Mutations in a nanobody designed against an AlpA family protein

The target was an AlpA family phage regulatory protein from Pseudomonadota, possibly a single domain of it, and the binder was a 116-residue nanobody (VHH).

Target sequence: MQTAPQSSEQSNSPPIPIKALRIKDVLEKTGLSRTHTYRLIERGDHPKPIQLSERVFLWDEADIDEWLIAKFKEAR

Starting nanobody sequence: EVQLVESGGGLVQAGGSLRLSCAASGSISRYDFMGWYRQAPGKQRVVVASIHVFRAGWYSNSVKGRFTISRDNAKNTVYLQMNSLKPEDTAVYYCWLQDLGDDEYWGQGTQVTVSS

The site combined a helical face of the target, including Arg34, Tyr38 and Ile41, with a strand-and-loop segment running from Gln51 to Phe57. Nanobody numbering was sequential along the chain. Every structure and binding outcome described here was computed, and none was measured. Each variant was compared with its parent, the best design up to that point.

1. For Y31D+S50T+L100M, predicted binding worsened, and the starting design remained the parent. In that design, binder Ser50 hydrogen-bonded to the backbone of target Glu54, binder Leu100 lay against target Ile23, Lys24 and Arg34, and binder Tyr31 grazed that arginine. The variant had no reliable pose, and no single mutation could be blamed.

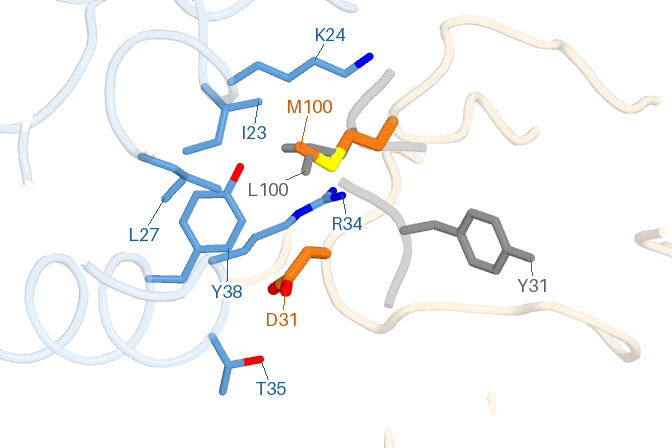
L100M and Y31D near target Ile23, Lys24 and Arg34, with old side chains in gray, new ones in orange and target residues in blue. These views use one predicted model apiece and draw its polar contacts as dashes; the description keeps to bonds found in a majority of the models.

2. With H52S, the nanobody became a stronger predicted binder, and this variant became the parent. In CDR2, His52 had hydrogen-bonded to target Tyr38 and rested against both it and Phe57. Serine kept only the Phe57 contact, and binder Arg55 lost its own contact with that ring. These losses did not explain the gain, although a smaller side chain may have relieved crowding.

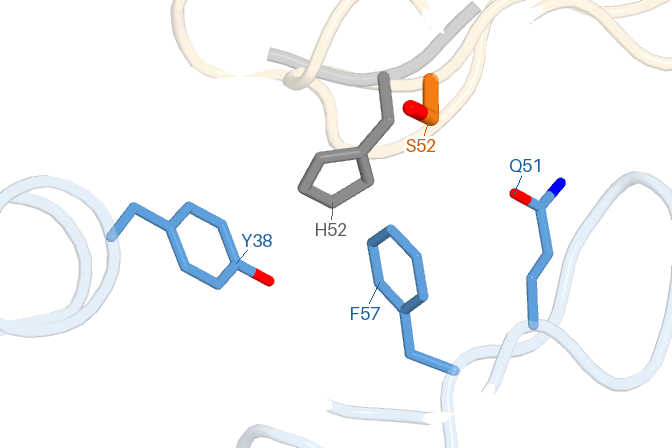
H52S with target Tyr38, Gln51 and Phe57.

3. S52G was evaluated next, and the prediction was unfavorable. Binder Ser52 had touched target Phe57, whereas the glycine variant could not be placed with confidence. Removing the side chain may have left a gap or made CDR2 too flexible. Serine was retained.

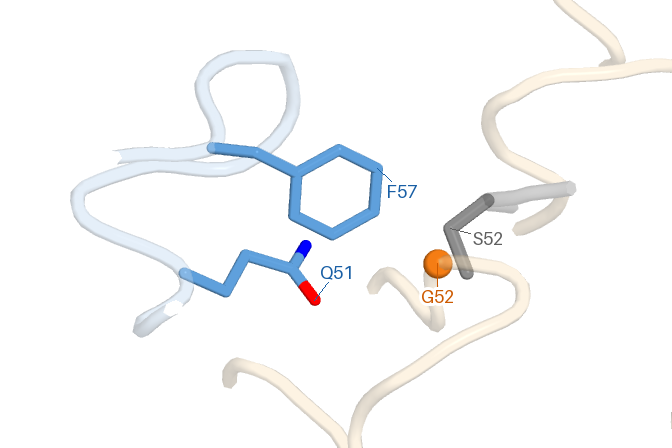
S52G with target Gln51 and Phe57.

4. Variant E104P showed a loss of predicted affinity and was discarded. Glu104, in the binder's CDR3, had formed a salt bridge with target Arg55. Proline could not supply that charge and may also have distorted the loop. No dependable pose emerged.

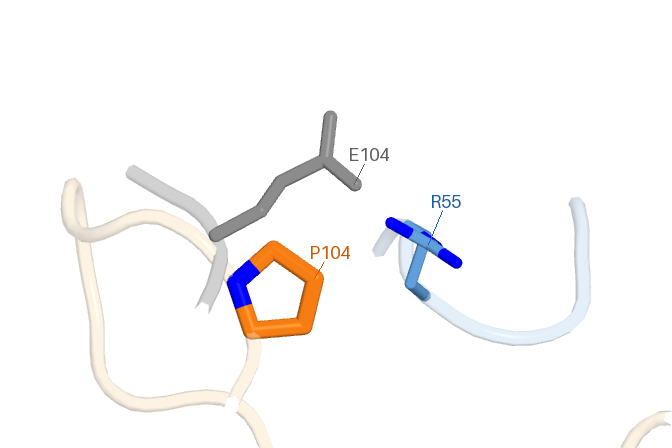
E104P with target Arg55.

5. With W96Y, predicted binding went down, and the parent was kept. Binder Trp96, at the base of CDR3, had lain against target Arg55. Its broad indole ring probably supported the arginine better than a smaller side chain could, although the variant's pose was too uncertain to confirm this.

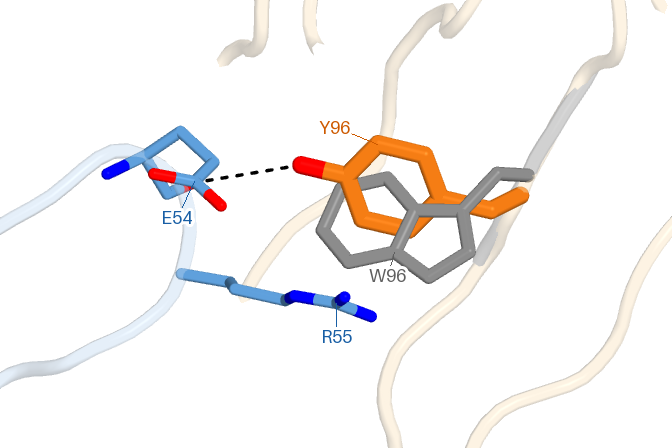
W96Y with target Glu54 and Arg55.

6. For W58L+Q98K, modelled binding worsened sharply, and neither mutation was kept. Binder Trp58 had covered target Ser53 and Glu54, while binder Gln98 hydrogen-bonded to the backbone of target Arg55. The variant lacked a credible pose. Lost aromatic surface, or a lysine's positive charge beside the arginine, could have been responsible.

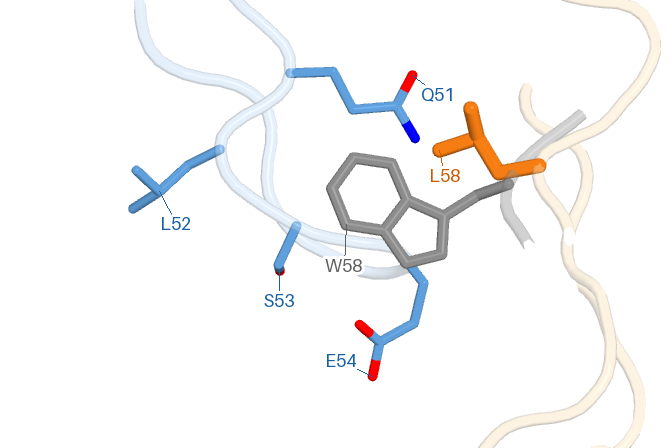
W58L with target Gln51, Leu52, Ser53 and Glu54.

7. Introducing Y31V+D32S+F33V gave a weaker predicted binder, which was set aside. In CDR1, Asp32 had formed a salt bridge with target Arg34 and a hydrogen bond with target Tyr38, whereas serine only brushed the tyrosine. Binder Phe33 had spanned target Gln51 and Glu54 through Phe57, but valine reached only Phe57. Binder Val31 made no lasting contact, and the pose shifted. The lost charge and the lost ring were both plausible causes.

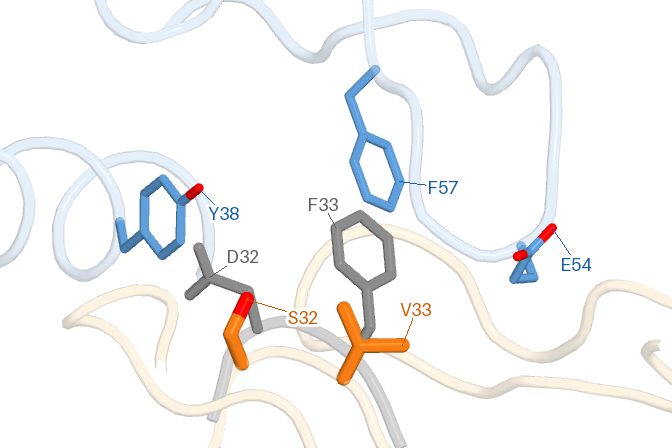
F33V and D32S with target Tyr38, Glu54 and Phe57, the old binder superimposed on the new pose.

8. R30Q+F33E was assessed as strongly unfavorable for predicted binding and was dropped. Binder Arg30 had bonded to target Arg34 through its backbone, which glutamine could in principle also do. Replacing binder Phe33 with an acid beside target Glu54 and Phe57 seemed the likelier problem, but the mutations were not separated and no trustworthy pose was obtained.

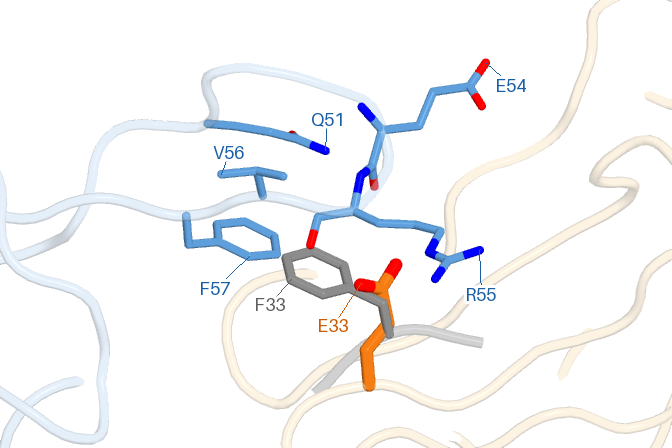
F33E with target Gln51, Glu54, Arg55, Val56 and Phe57.

9. Variant D32E+F54L showed a large gain in predicted affinity and became the parent. Binder Glu32 preserved the aspartate's salt bridge to target Arg34 and hydrogen bond to target Tyr38. Binder Leu54 kept the phenylalanine's contacts with target Tyr38, Ile41, Glu42 and Phe57 and added Pro49. The backbone hydrogen bond to target Arg34 passed from binder Arg30 to Tyr31. The longer acid may have reached its partners more easily, or leucine may have fitted the largely hydrophobic patch better.

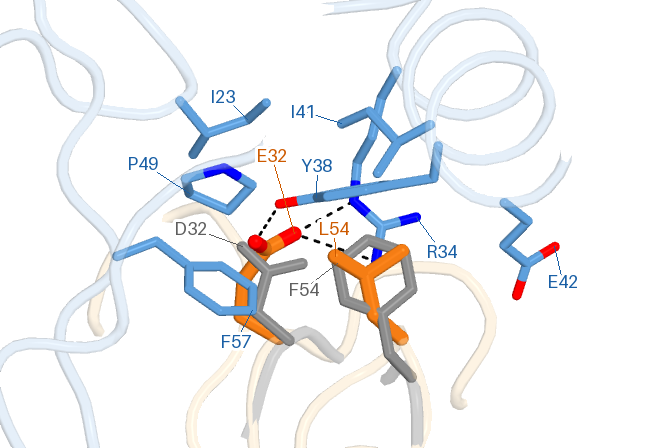
F54L and D32E with target Arg34, Tyr38, Ile41, Glu42, Pro49 and Phe57.

10. With Y31R+E32D+F33Y, predicted binding fell steeply, and the parent stood. The mutations put a positive charge at binder position 31, whose backbone had bonded to target Arg34, shortened the acid paired with that arginine, and added a hydroxyl to the closely packed binder Phe33. Any of these might have contributed, and the pose was unresolved.

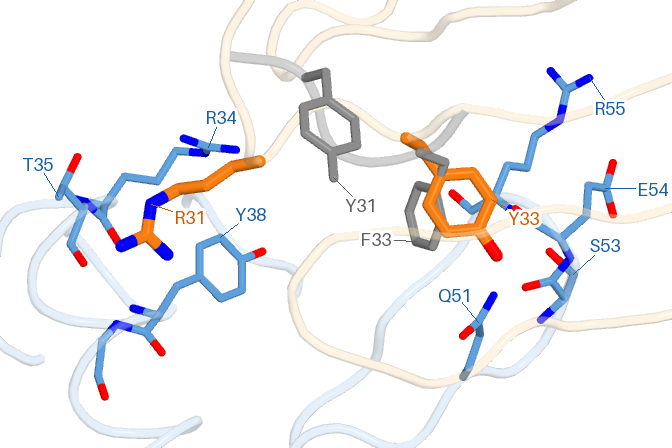
F33Y and Y31R with target residues including Arg34, Tyr38, Glu54 and Arg55, the variant superimposed on the earlier design's pose.

11. For R55A, predicted binding worsened, and the variant was not adopted. The binder's Arg55 had only skimmed target Glu42, and alanine made no persistent contact. Elsewhere, binder Trp96 lost contact with target Glu54, while binder Arg30 regained its backbone bond to target Arg34. These small changes offered no clear explanation.

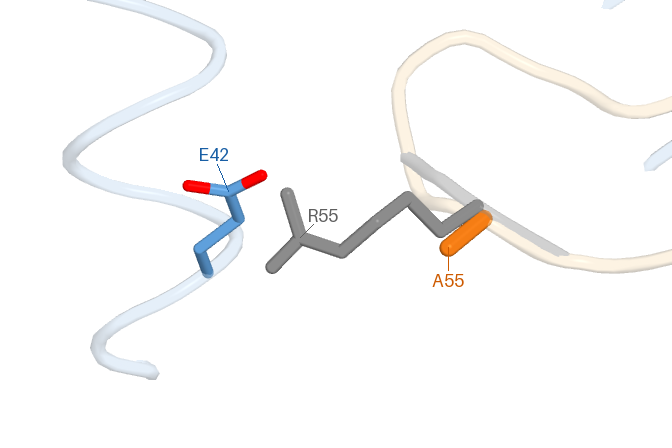
Binder mutation R55A with target Glu42.

12. Introducing R55A+A56N+L100F gave a stronger predicted binder, and all three mutations were carried forward. Binder Ala55 again had no stable contact, and Asn56, like the alanine it replaced, only grazed target Gln51. In CDR3, Leu100 had touched target Ile23, Lys24 and Arg34, whereas Phe100 lay against target Arg34, Thr35 and Tyr38 and bonded to the arginine through its backbone. Binder Asp102 gained salt bridges to target Lys24 and Arg34, while binder Ser29 and Tyr31 lost their backbone bonds to the latter. Because R55A alone had been unfavorable, the gain presumably required one or both of the other mutations, with the contacts pointing toward L100F.

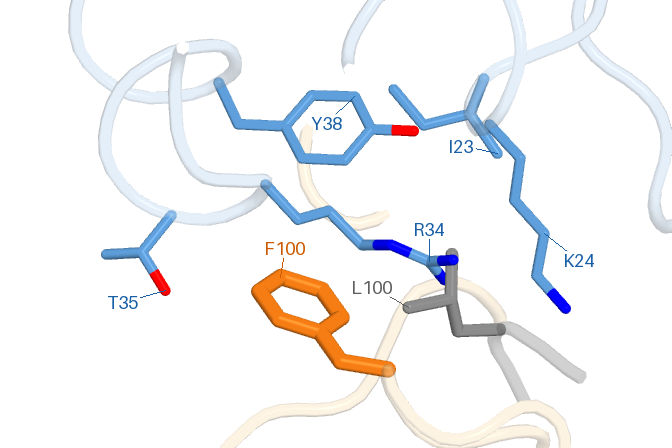
L100F with target Ile23, Lys24, Arg34, Thr35 and Tyr38.

13. L54A+W58G was evaluated as strongly unfavorable for predicted binding and was rejected. Binder Leu54 had filled the patch formed by target Tyr38, Ile41, Pro49 and Phe57, and binder Trp58 had covered target Gln51, Ser53 and Glu54. Truncating both probably removed much of the CDR2 contact surface, and no convincing pose remained.

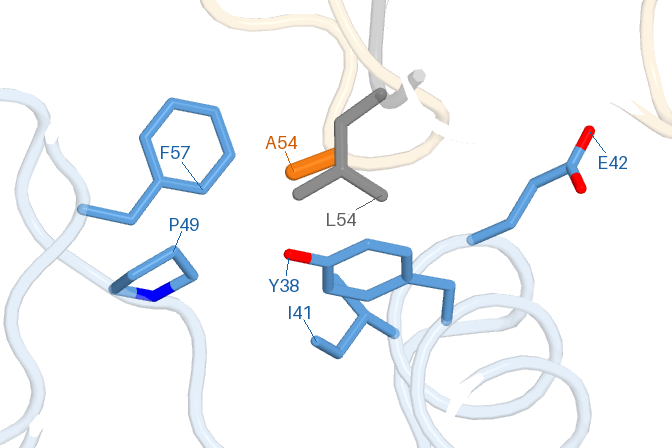
L54A with target Tyr38, Ile41, Glu42, Pro49 and Phe57.

14. Variant W96T showed a large loss of predicted affinity and was not retained. Binder Thr96 hydrogen-bonded to target Arg55, and binder Gln98 and Glu104 gained contacts with the same arginine. These evidently did not compensate for the missing indole, suggesting, as in variant 5, that the position needed a broad ring more than a hydrogen-bonding hydroxyl.

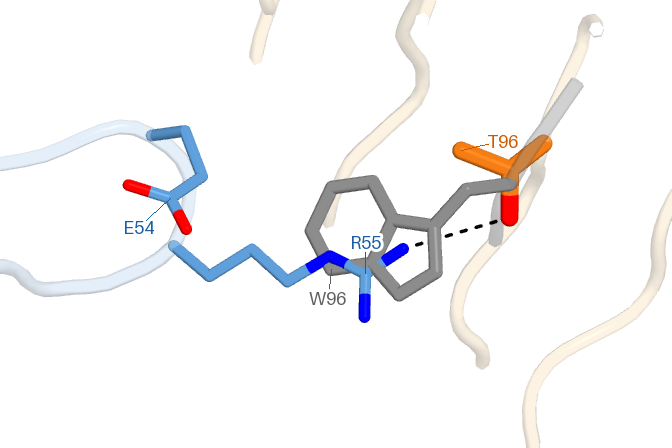
W96T with target Glu54 and Arg55.

15. With S52G+D102F, predicted binding dropped markedly, leaving the parent in place. Binder Gly52 exchanged serine's contact with target Phe57 for a backbone bond to target Gln51. Binder Phe102 lost the aspartate's salt bridges to target Lys24 and Arg34 and only brushed the arginine. Binder Tyr37 also lost its hydrogen bond to target Glu54. Glycine had already been unfavorable alone, and removing the charge may have added to the cost.

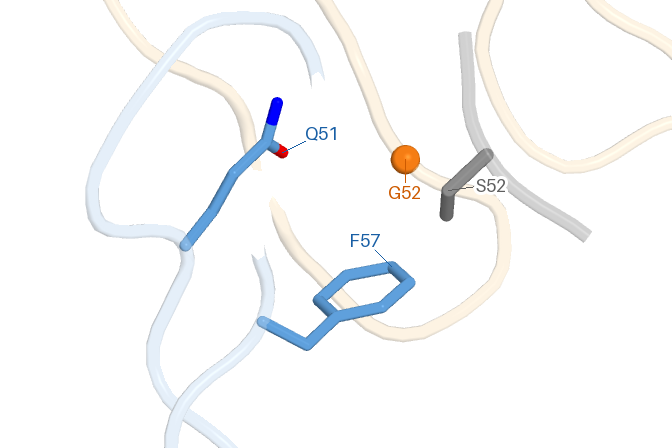
S52G with target Gln51 and Phe57.

16. For S52N+W58Y, modelled binding worsened, and the parent was unchanged. Binder Asn52 still touched target Phe57 and added a hydrogen bond to target Gln51, while binder Tyr58 kept target Ser53 and Glu54 but no longer reached Gln51. Binder Glu32 lost its salt bridge to target Arg34, a loss that may have outweighed polar contacts gained elsewhere.

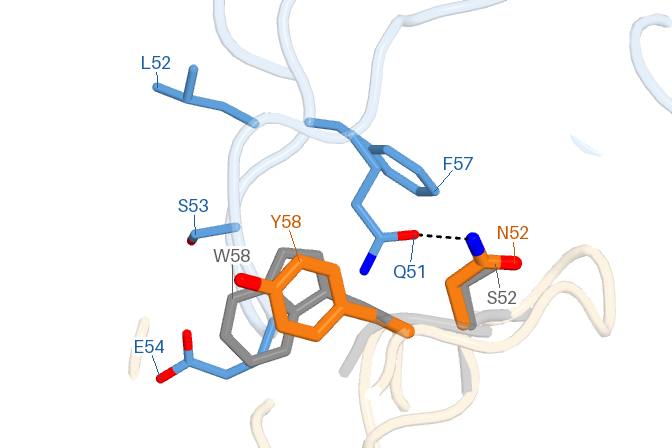
W58Y and S52N with target Gln51, Ser53, Glu54 and Phe57.

17. Introducing S52Y+N56I gave a much weaker predicted binder, which was discarded. Binder Asn56 had been marginal, near target Gln51, while binder Ser52 had sat against target Phe57. Crowding by tyrosine would fit the earlier preference for serine over histidine, but the variant had no secure pose and an effect of isoleucine could not be excluded.

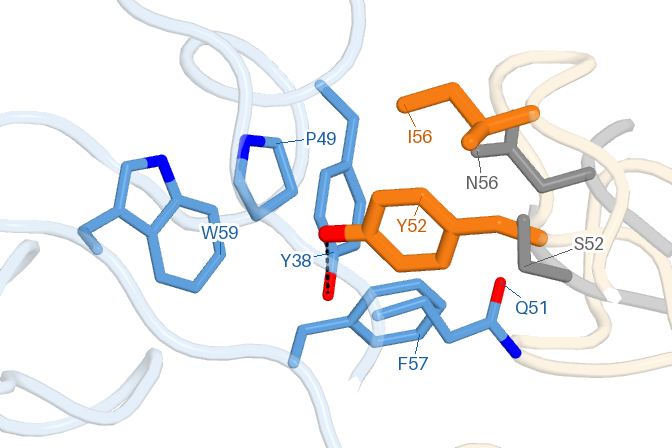
S52Y and N56I with target Tyr38, Pro49, Gln51, Phe57 and Trp59.

18. W96F+D99Y was assessed as strongly unfavorable for predicted binding and was not kept. Binder Trp96 had supported target Arg55, and binder Asp99 had been in slight contact with target Arg34. No reliable pose was found. The result agreed with the other replacements of Trp96, although losing an acid near an arginine may also have mattered.

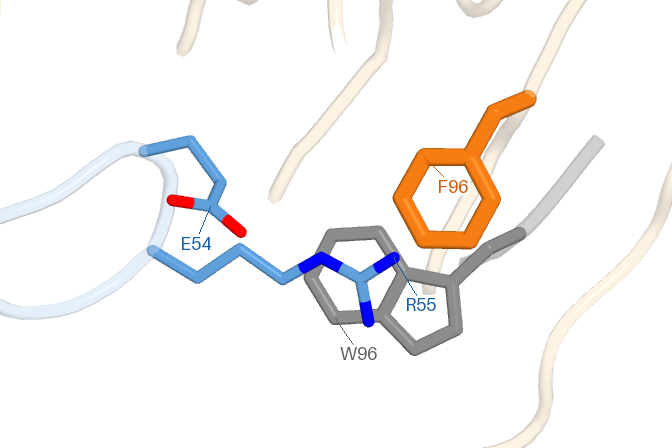
W96F with target Glu54 and Arg55.

19. Variant V53P+L54V+W58Y showed a large loss of predicted affinity and was rejected. Binder Pro53 kept valine's contact with target Tyr38 and added Phe57, but binder Val54 retained only target Ile41 from leucine's patch, and binder Tyr58 again missed target Gln51. In CDR1, Glu32 lost its hold on target Tyr38 as Tyr31 gained contacts along that helix. Valine was plausibly too short for position 54, though its effect was not isolated.

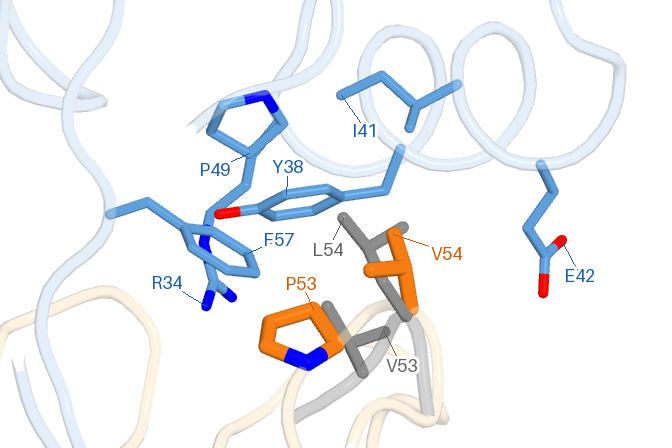
L54V and V53P with target Tyr38, Ile41, Pro49 and Phe57.

The best design overall was variant 12, which differed from the start by D32E+H52S+F54L+R55A+A56N+L100F. Its predicted binding was far better than that of the starting nanobody, and its interface was modelled with moderate confidence.

Final nanobody sequence: EVQLVESGGGLVQAGGSLRLSCAASGSISRYEFMGWYRQAPGKQRVVVASISVLANGWYSNSVKGRFTISRDNAKNTVYLQMNSLKPEDTAVYYCWLQDFGDDEYWGQGTQVTVSS

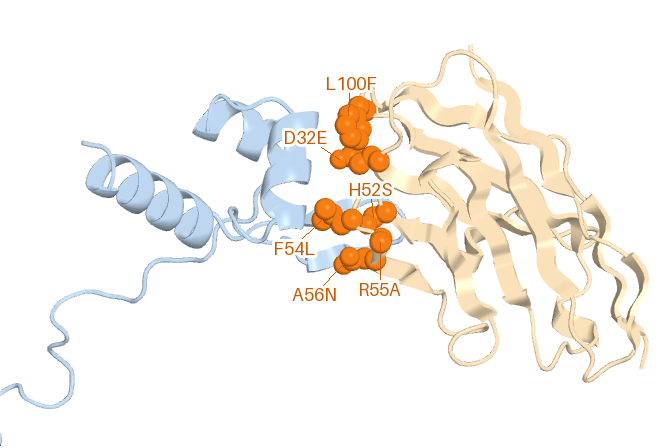
The final complex, with the target in pale blue, the binder in pale orange and side chains that differ from the start as orange spheres.

On the target's helical face, the predictions favored acids and hydrophobic side chains together. Binder Glu32 and Asp102 paired with target Arg34, and Asp102 also with target Lys24. Binder Phe100 lay against target Arg34 and Tyr38, and binder Leu54 filled the patch around target Ile41, Pro49 and Phe57. Each of these preferences came from combined mutations and was correspondingly tentative.

Along the strand-and-loop segment, the predictions favored aromatic surface and one small side chain. Binder Phe33 and Trp58 covered this segment, binder Trp96 and Glu104 supplied a broad ring and a counter-charge for target Arg55, and binder Ser52 sat against target Phe57. Single mutations gave the clearest support at positions 52, 96 and 104. Binder Tyr37 and Ser50 provided hydrogen bonds around target Glu54.

The predictions argued against either glycine or bulk at binder position 52, shrinking Leu54, replacing the rings at 33, 58 or 96, and removing acids that faced the target's basic residues. Added hydrogen bonds did not rescue variants that gave up these features.